The target was a short-chain dehydrogenase from an unclassified Pseudomonas.

Target sequence: MSRFVSVASNFTSHPILHLDAQAPMADLLEFTDVRMRAANNMLKSLACLNANATEDSDLSHFALAAYLLLEPGCAALYILDQRSHAGEALR

Starting binder sequence: SLEEILRMQLKLVAESYRRARRLGIDESSIKASLGQIKIIVHLLARGKQLSREFVERIARAAEADDEEALEELLEEVLS

This is the structural model for those sequences.
Amino acid sequence: MSRFVSVASNFTSHPILHLDAQAPMADLLEFTDVRMRAANNMLKSLACLNANATEDSDLSHFALAAYLLLEPGCAALYILDQRSHAGEALR
Amino acid sequence: SLEEILRMQLKLVAESYRRARRLGIDESSIKASLGQIKIIVHLLARGKQLSREFVERIARAAEADDEEALEELLEEVLS
Repeated sequence: MSRFVSVASNFTSHPILHLDAQAPMADLLEFTDVRMRAANNMLKSLACLNANATEDSDLSHFALAAYLLLEPGCAALYILDQRSHAGEALR
Repeated sequence: SLEEILRMQLKLVAESYRRARRLGIDESSIKASLGQIKIIVHLLARGKQLSREFVERIARAAEADDEEALEELLEEVLS
């Protein structure tokens, strides 16, 4: 696995964002956890909005923000998975 | 569109859930993935992209911690 791993995105064909795949396992875990929880909390807030009083474009903006947190969070989780398979301990 | 974004997010969070379970990552990450799955399917049902019956099936699988049932349901939505 390369030192820097690209974050795949549905919004770019060329990978721009890269993660440090050799970062400490604990830091990668925290990176994933913070983004997963933030995305979850944003979706909770989105679900509380009155769909009849809120435009679809406004809901899409919040959903997109939550999704964009998830892309790097999932990439960090992929790195954790690969390093764990290579025998590194989580935490 | 909102539906398109929600389906893209569902695909990523389903993958994240599978990895978090396989790795034995702490409850926080698994709960956040399950939370997102439940909310996304609820929102898709509110927009009439999924039936309420399907949302209930997802909720039951998540509550029972039935990973196989949940994966089958998610594959059905994402296919």

Nothing was measured at the bench: every structure and every effect on binding came from computation.

## Trial 1: both interface helices

Together, Leu12Met, Arg19Gln, Arg22Trp and Gln36Ser in the binder were predicted to disfavor binding strongly. Leu12 had rested against target Tyr67, Leu70, Glu71 and Cys74, both arginines had formed salt bridges with target Asp81, and Gln36 had hydrogen-bonded to target Met36 and Asn40. The variant could not be placed reliably, so no single change could be blamed. The starting design remained the incumbent.

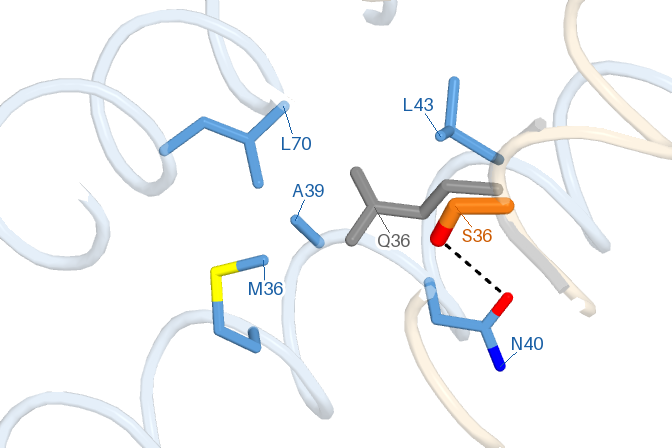
Gln36Ser near target Met36, Asn40 and Leu43, with the old side chain gray, the new one orange and target residues blue. These views use one predicted model apiece and draw its polar contacts as dashes; only those that persist from model to model count as bonds in the text.

## Trial 2: first helix and loop

After Leu12Glu and Asp26Ser, the binder showed a large loss in predicted affinity. Its position on the target became uncertain. Removing Asp26 eliminated a like charge near target Asp33, but Glu12 would have brought an acid beside target Glu71, possibly creating a new repulsion.

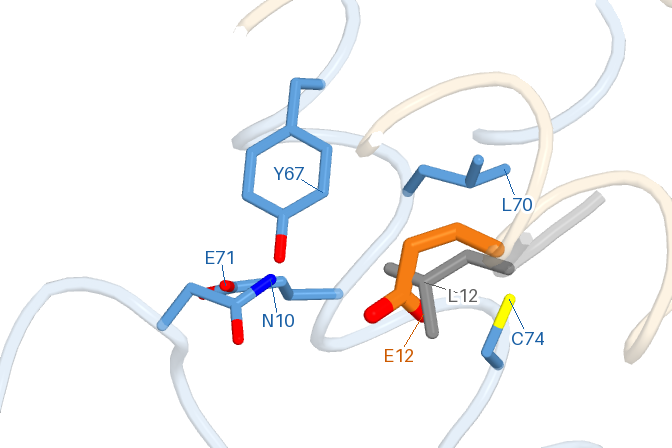
Leu12Glu, laid onto the earlier pose, near target Tyr67, Leu70, Glu71 and Cys74.

## Trial 3: position 20

With Ala20Ile included, the binder was expected to outbind the incumbent. Alanine had only grazed target Leu77, whereas the larger isoleucine settled against it, probably burying more nonpolar surface. In the following loop, binder Ile25 gained a backbone hydrogen bond to target Arg91. Binder Asp26 moved away from target Asp33, although Ser28 and Ser29 lost their hydrogen bonds to that acid. This variant became the incumbent.

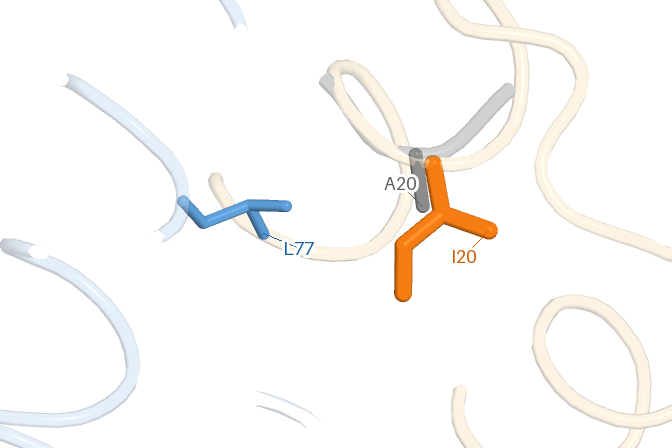
Ala20Ile beside target Leu77.

## Trial 4: position 2

When Leu2Gln was introduced, modelled binding was greatly weakened. Leucine had lain against target Leu59. Glutamine touched both Leu59 and Ser60, but its polar amide was presumably a poorer partner for a leucine. Binder Ile5, Gln9 and Leu43 also lost some packing.

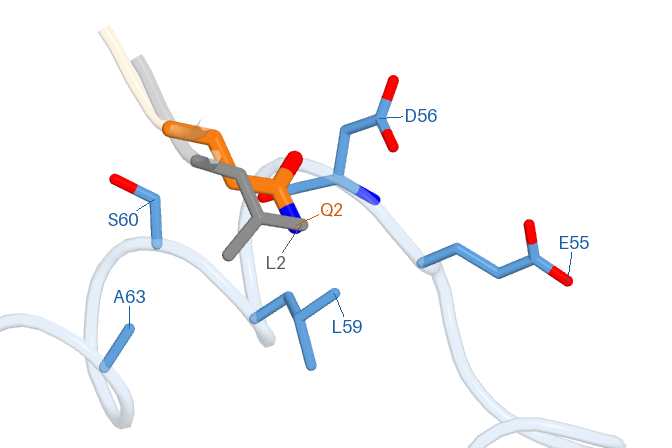
Leu2Gln near target Asp56, Leu59 and Ser60.

## Trial 5: aromatic side chains

The pair Leu12Trp and Arg46Tyr was computed to disfavor binding heavily. No dependable pose emerged. Tryptophan may have been too bulky for the site beside target Tyr67 and Leu70, or the binder may have missed the hydrogen bond from Arg46 to the backbone of target Ala47.

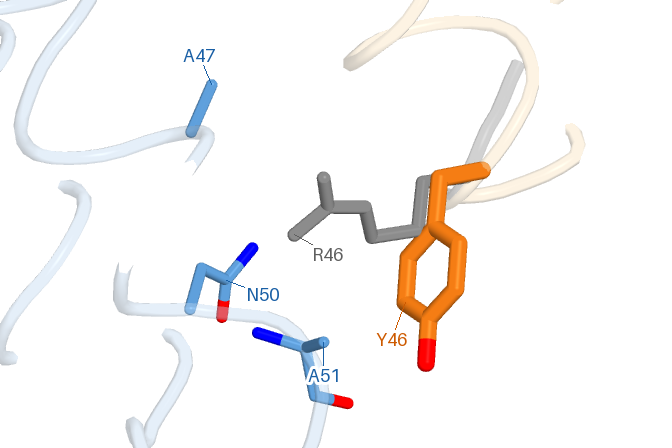
Arg46Tyr, laid onto the earlier pose, near target Ala47, Asn50 and Ala51.

## Trial 6: across the interface

After Leu2Glu, Gln9Arg, Ile25Phe and Gln36Ile, predicted affinity fell far below the incumbent's. Again the pose was unresolved. Glu2 would have put a charge against target Leu59, and Arg9 another among target Leu43, Ala66, Tyr67 and Leu70. Either could have been costly, as could the other changes.

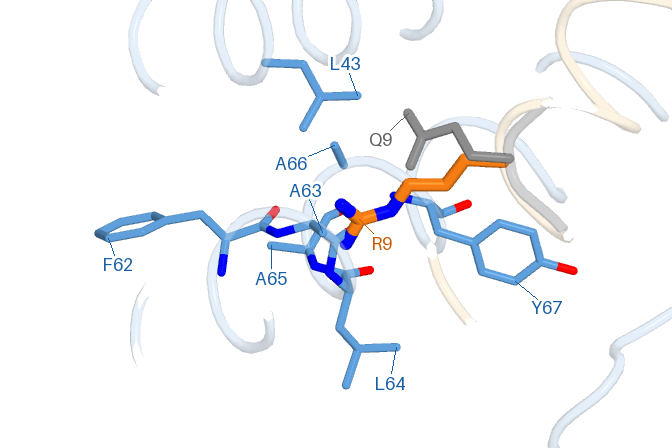
Gln9Arg, laid onto the earlier pose, near target Leu43, Ala66 and Tyr67.

## Trial 7: loop and second helix

With Ile25Gly and Gln36Glu, the binder was expected to underperform the incumbent by a wide margin. Glycine gave up the packing on target Leu29 and the backbone hydrogen bond to target Arg91, and may have loosened the loop. Glu36 still touched target Asn40 and Leu43, but now carried a charge next to that leucine. Binder Arg46 also lost its hydrogen bond.

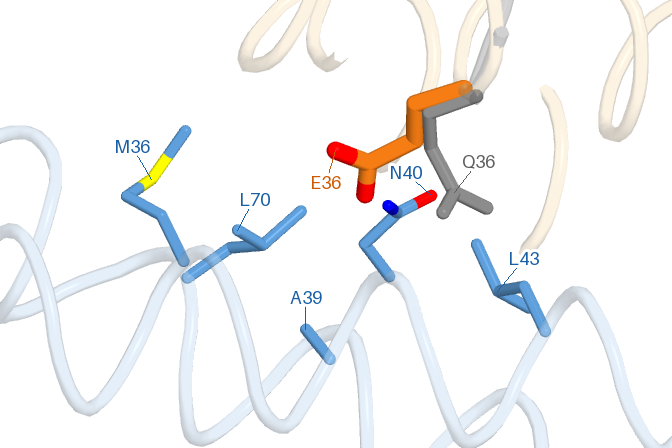
Gln36Glu near target Met36, Asn40 and Leu43.

## Trial 8: around the loop and beyond

When Ile20Ala, Ile25Met, Ser33Ala and Glu63Asp were introduced, computed binding was much weaker. Binder positions 33 and 63 made no lasting target contact before or after. Ala20 once more scarcely reached target Leu77. Met25 touched target Leu29 and Leu77 but lacked the bond to Arg91. Undoing the earlier gain at position 20 probably contributed.

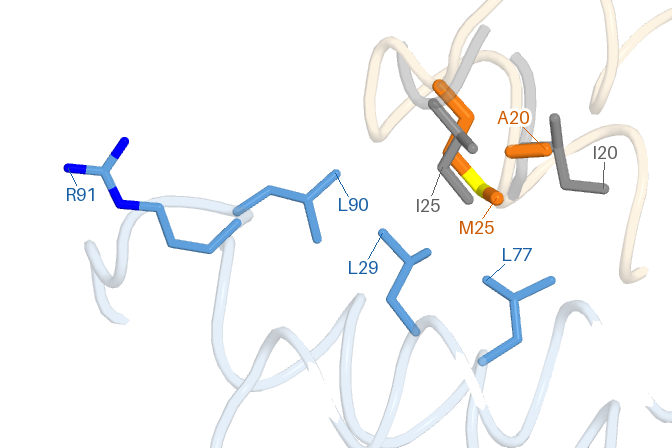
Ile25Met and Ile20Ala near target Leu29, Leu77, Leu90 and Arg91.

## Trial 9: position 19

Arg19Ala, on the first helix, was predicted to disfavor binding strongly. Arginine had stretched across target Leu77 and Tyr78 to form a salt bridge with Asp81. Alanine reached only Leu77, and binder Ile25 lost its bond to target Arg91. Both the length and the charge of arginine plausibly mattered.

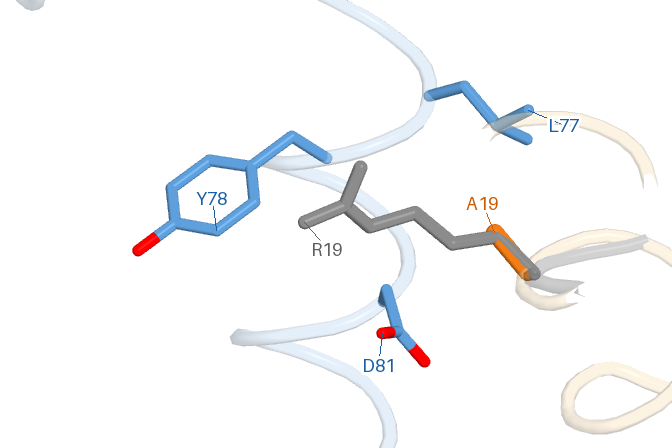
Arg19Ala near target Leu77, Tyr78 and Asp81.

## Trial 10: position 25

After Ile25Asp, the binder suffered a large loss in modelled affinity. It no longer had a trustworthy pose. Isoleucine had leaned on target Leu29, and a short, charged side chain likely suited that nonpolar spot poorly. Phenylalanine, glycine and methionine had also fared badly here, though always alongside other changes.

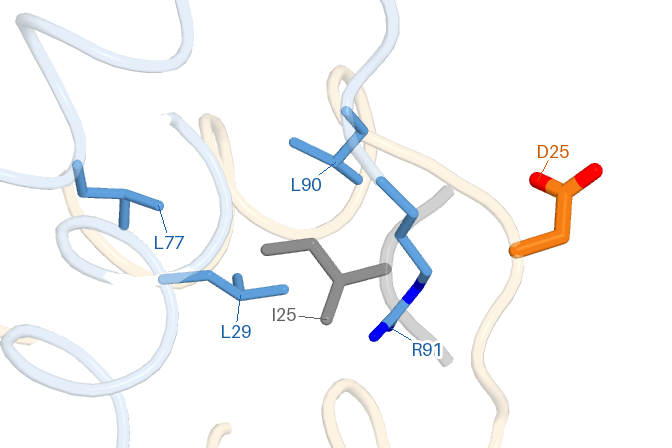
Ile25Asp, laid onto the earlier pose, near target Leu29, Leu77, Leu90 and Arg91.

## Trial 11: position 43

With Leu43Phe included, the binder was expected to track the incumbent closely. The ring kept leucine's contact with target Ala47 and added Leu46 and Leu59, while binder Leu2 picked up further packing. However, binder Gln9 left target Ala66 and binder Arg46 lost its hydrogen bond. Gains and losses apparently balanced, and the change was not kept.

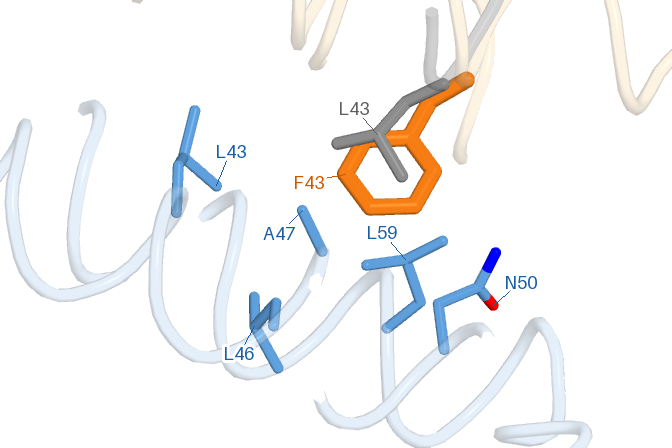
Leu43Phe near target Leu46, Ala47 and Leu59.

## Trial 12: positions 9 and 12

When Gln9Leu and Leu12Lys were introduced, predicted binding improved. Leu9 nestled against target Ala63, Ala66 and Tyr67, a largely nonpolar patch that may have suited it better than glutamine. Lys12 kept leucine's partners, target Tyr67, Leu70, Glu71 and Cys74. Its hydrocarbon stem could do similar packing, while its charge was compatible with Glu71.

The pose also shifted. Binder Glu15 and Arg19 met target Cys74, while Arg19 lost its salt bridge and Ile25 left target Leu29. Neither change could be credited alone, and both entered the incumbent.

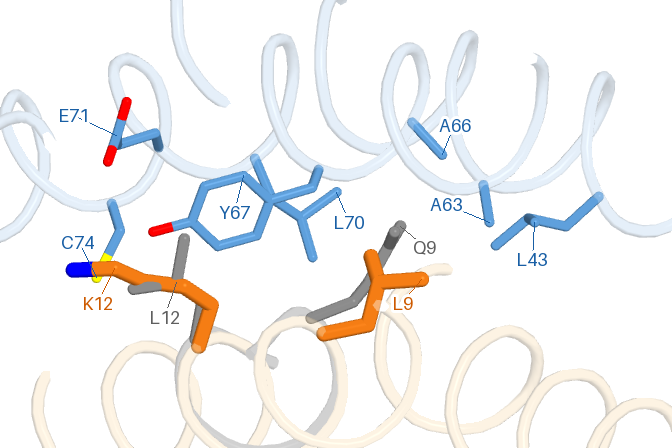
Gln9Leu and Leu12Lys near target Ala63, Ala66, Tyr67, Leu70, Glu71 and Cys74.

## Trial 13: two serines

Ser16Ala with Ser29Asp was computed to disfavor binding. Position 16 only brushed the target either way. Ser29, which in this incumbent hydrogen-bonded to target Asp33, became an acid facing an acid. That repulsion may have outweighed its new salt bridge to target Arg37. Binder Arg19 regained its own salt bridge, but both it and Glu15 lost touch with target Cys74.

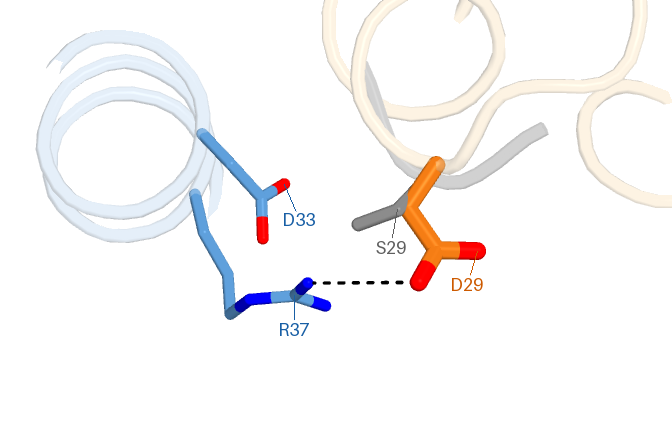
Ser29Asp near target Asp33 and Arg37.

## Trial 14: both ends of the second helix

After Asp26Glu, Glu27Tyr, Ile30Val and Leu50Glu, the binder showed a gain in predicted affinity. Positions 26 and 27 had made no stable target contact. Now Glu26 touched target Leu90, and Tyr27 lay among target Leu29, Leu77, Leu80 and Leu90, a hydrophobic cluster well suited to an aromatic ring. Val30 kept target Thr32 and Asp33 but released Leu29. Glu50 stopped packing against target Ala47 yet preserved their backbone hydrogen bond.

Binder Arg19 also recovered its salt bridge with target Asp81, while Leu9, Lys12 and Glu15 shed some packing. Tyr27 looked the likeliest contributor, but it was never tested alone. All four changes were carried forward.

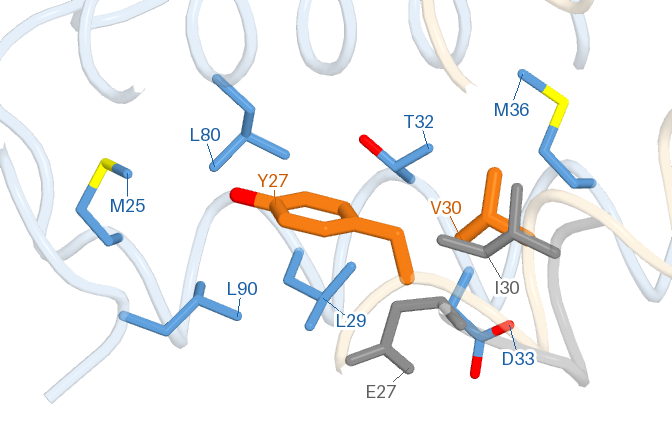
Ile30Val and Glu27Tyr near target Leu29, Thr32, Asp33, Leu80 and Leu90.

## Trial 15: position 12

With Lys12Arg, the binder was expected to stay level with the incumbent. Arginine formed a salt bridge with target Glu71 but abandoned lysine's packing on Tyr67 and Cys74. The exchange seemed roughly even, and lysine stayed.

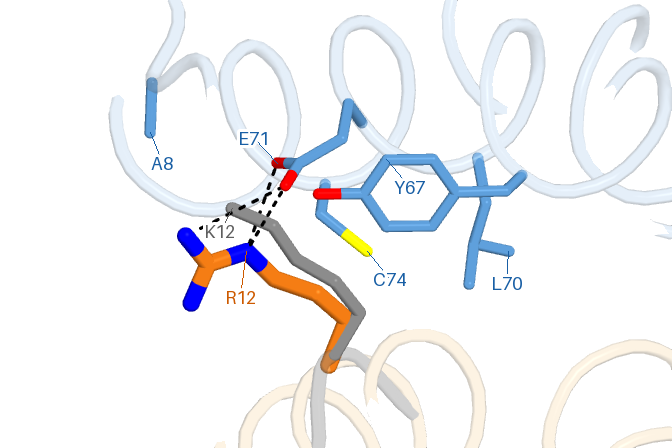
Lys12Arg near target Tyr67, Glu71 and Cys74.

## Trial 16: position 49

When Gln49Lys was introduced, modelled binding was essentially unchanged. Glutamine, in the loop after the second helix, had hydrogen-bonded to the backbone of target Leu49 and Ala51, while lysine merely skimmed that region. The contacts did not explain why this cost so little. Glutamine was retained.

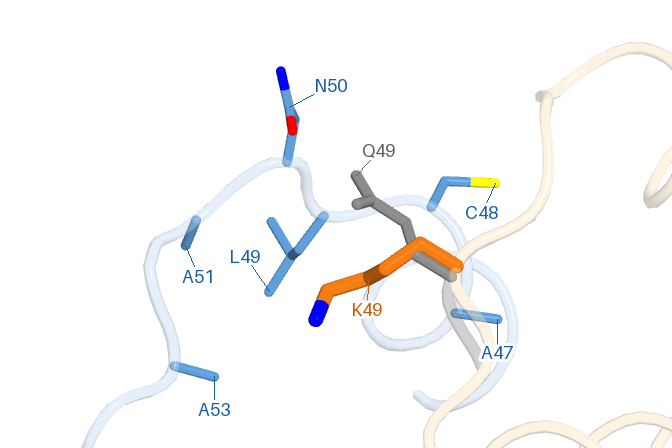
Gln49Lys near target Ala47, Leu49, Asn50 and Ala51.

## Trial 17: positions 16 and 22

Ser16Asn with Arg22Phe had a neutral predicted influence on binding. Asn16 fitted more closely than serine against target Cys74 and Leu77, while Phe22 lost the salt bridge to target Asp81 and found no replacement. Either the effects cancelled or both were small. Neither change was kept.

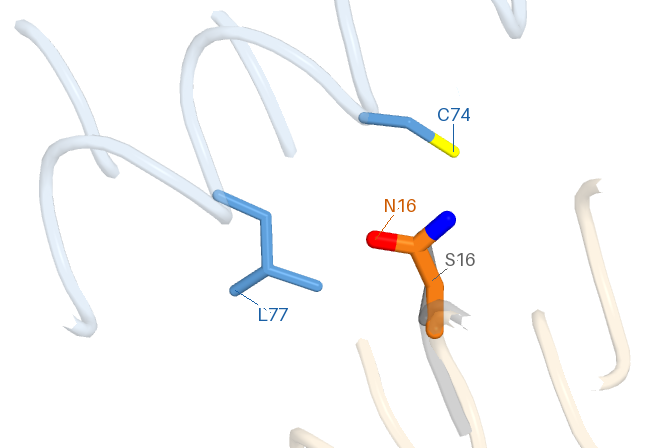
Ser16Asn near target Cys74 and Leu77.

## What the target wanted

The best design came from trial 14 and carried Gln9Leu, Leu12Lys, Ala20Ile, Asp26Glu, Glu27Tyr, Ile30Val and Leu50Glu. It was predicted to bind far better than the starting design, with a confidently modelled interface.

Final binder sequence: SLEEILRMLLKKVAESYRRIRRLGIEYSSVKASLGQIKIIVHLLARGKQESREFVERIARAAEADDEEALEELLEEVLS

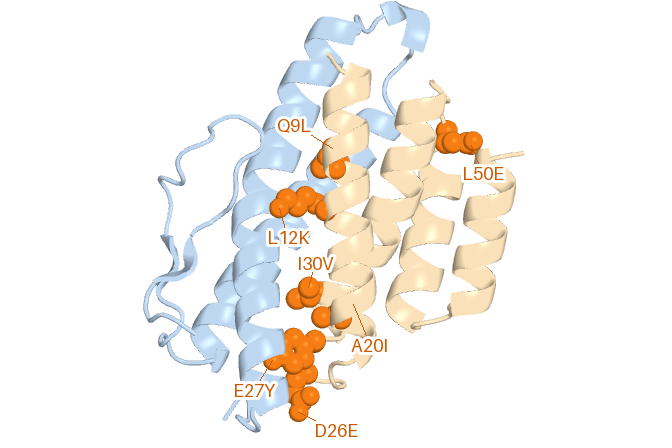
The final complex, with the target pale blue, the binder pale orange and side chains that differ from the start as orange spheres.

Along the binder's first helix, the predictions favored nonpolar side chains at positions 2, 9 and 20, facing target Leu59, Tyr67 and Leu77 respectively. They also favored long, basic residues at 12 and 19, near target Glu71 and Asp81. Single changes supported Leu2, Arg19 and Ile20 most directly.

In the loop, the predictions favored keeping Ile25 and, as part of a group of changes, adding Tyr27 against the target's leucine cluster. On the second helix, Ser29 and Gln36 supplied hydrogen bonds, while Ile37, Ile40 and Leu44, never varied, covered the target from Ala39 to Ala47. Positions 43 and 49 each tolerated a substitution.

The predictions argued against a polar residue at 2, a shortened side chain at 19 or 20, and an acid at 25. Less certainly, they discouraged acids facing target Asp33 or Glu71, and tryptophan at 12.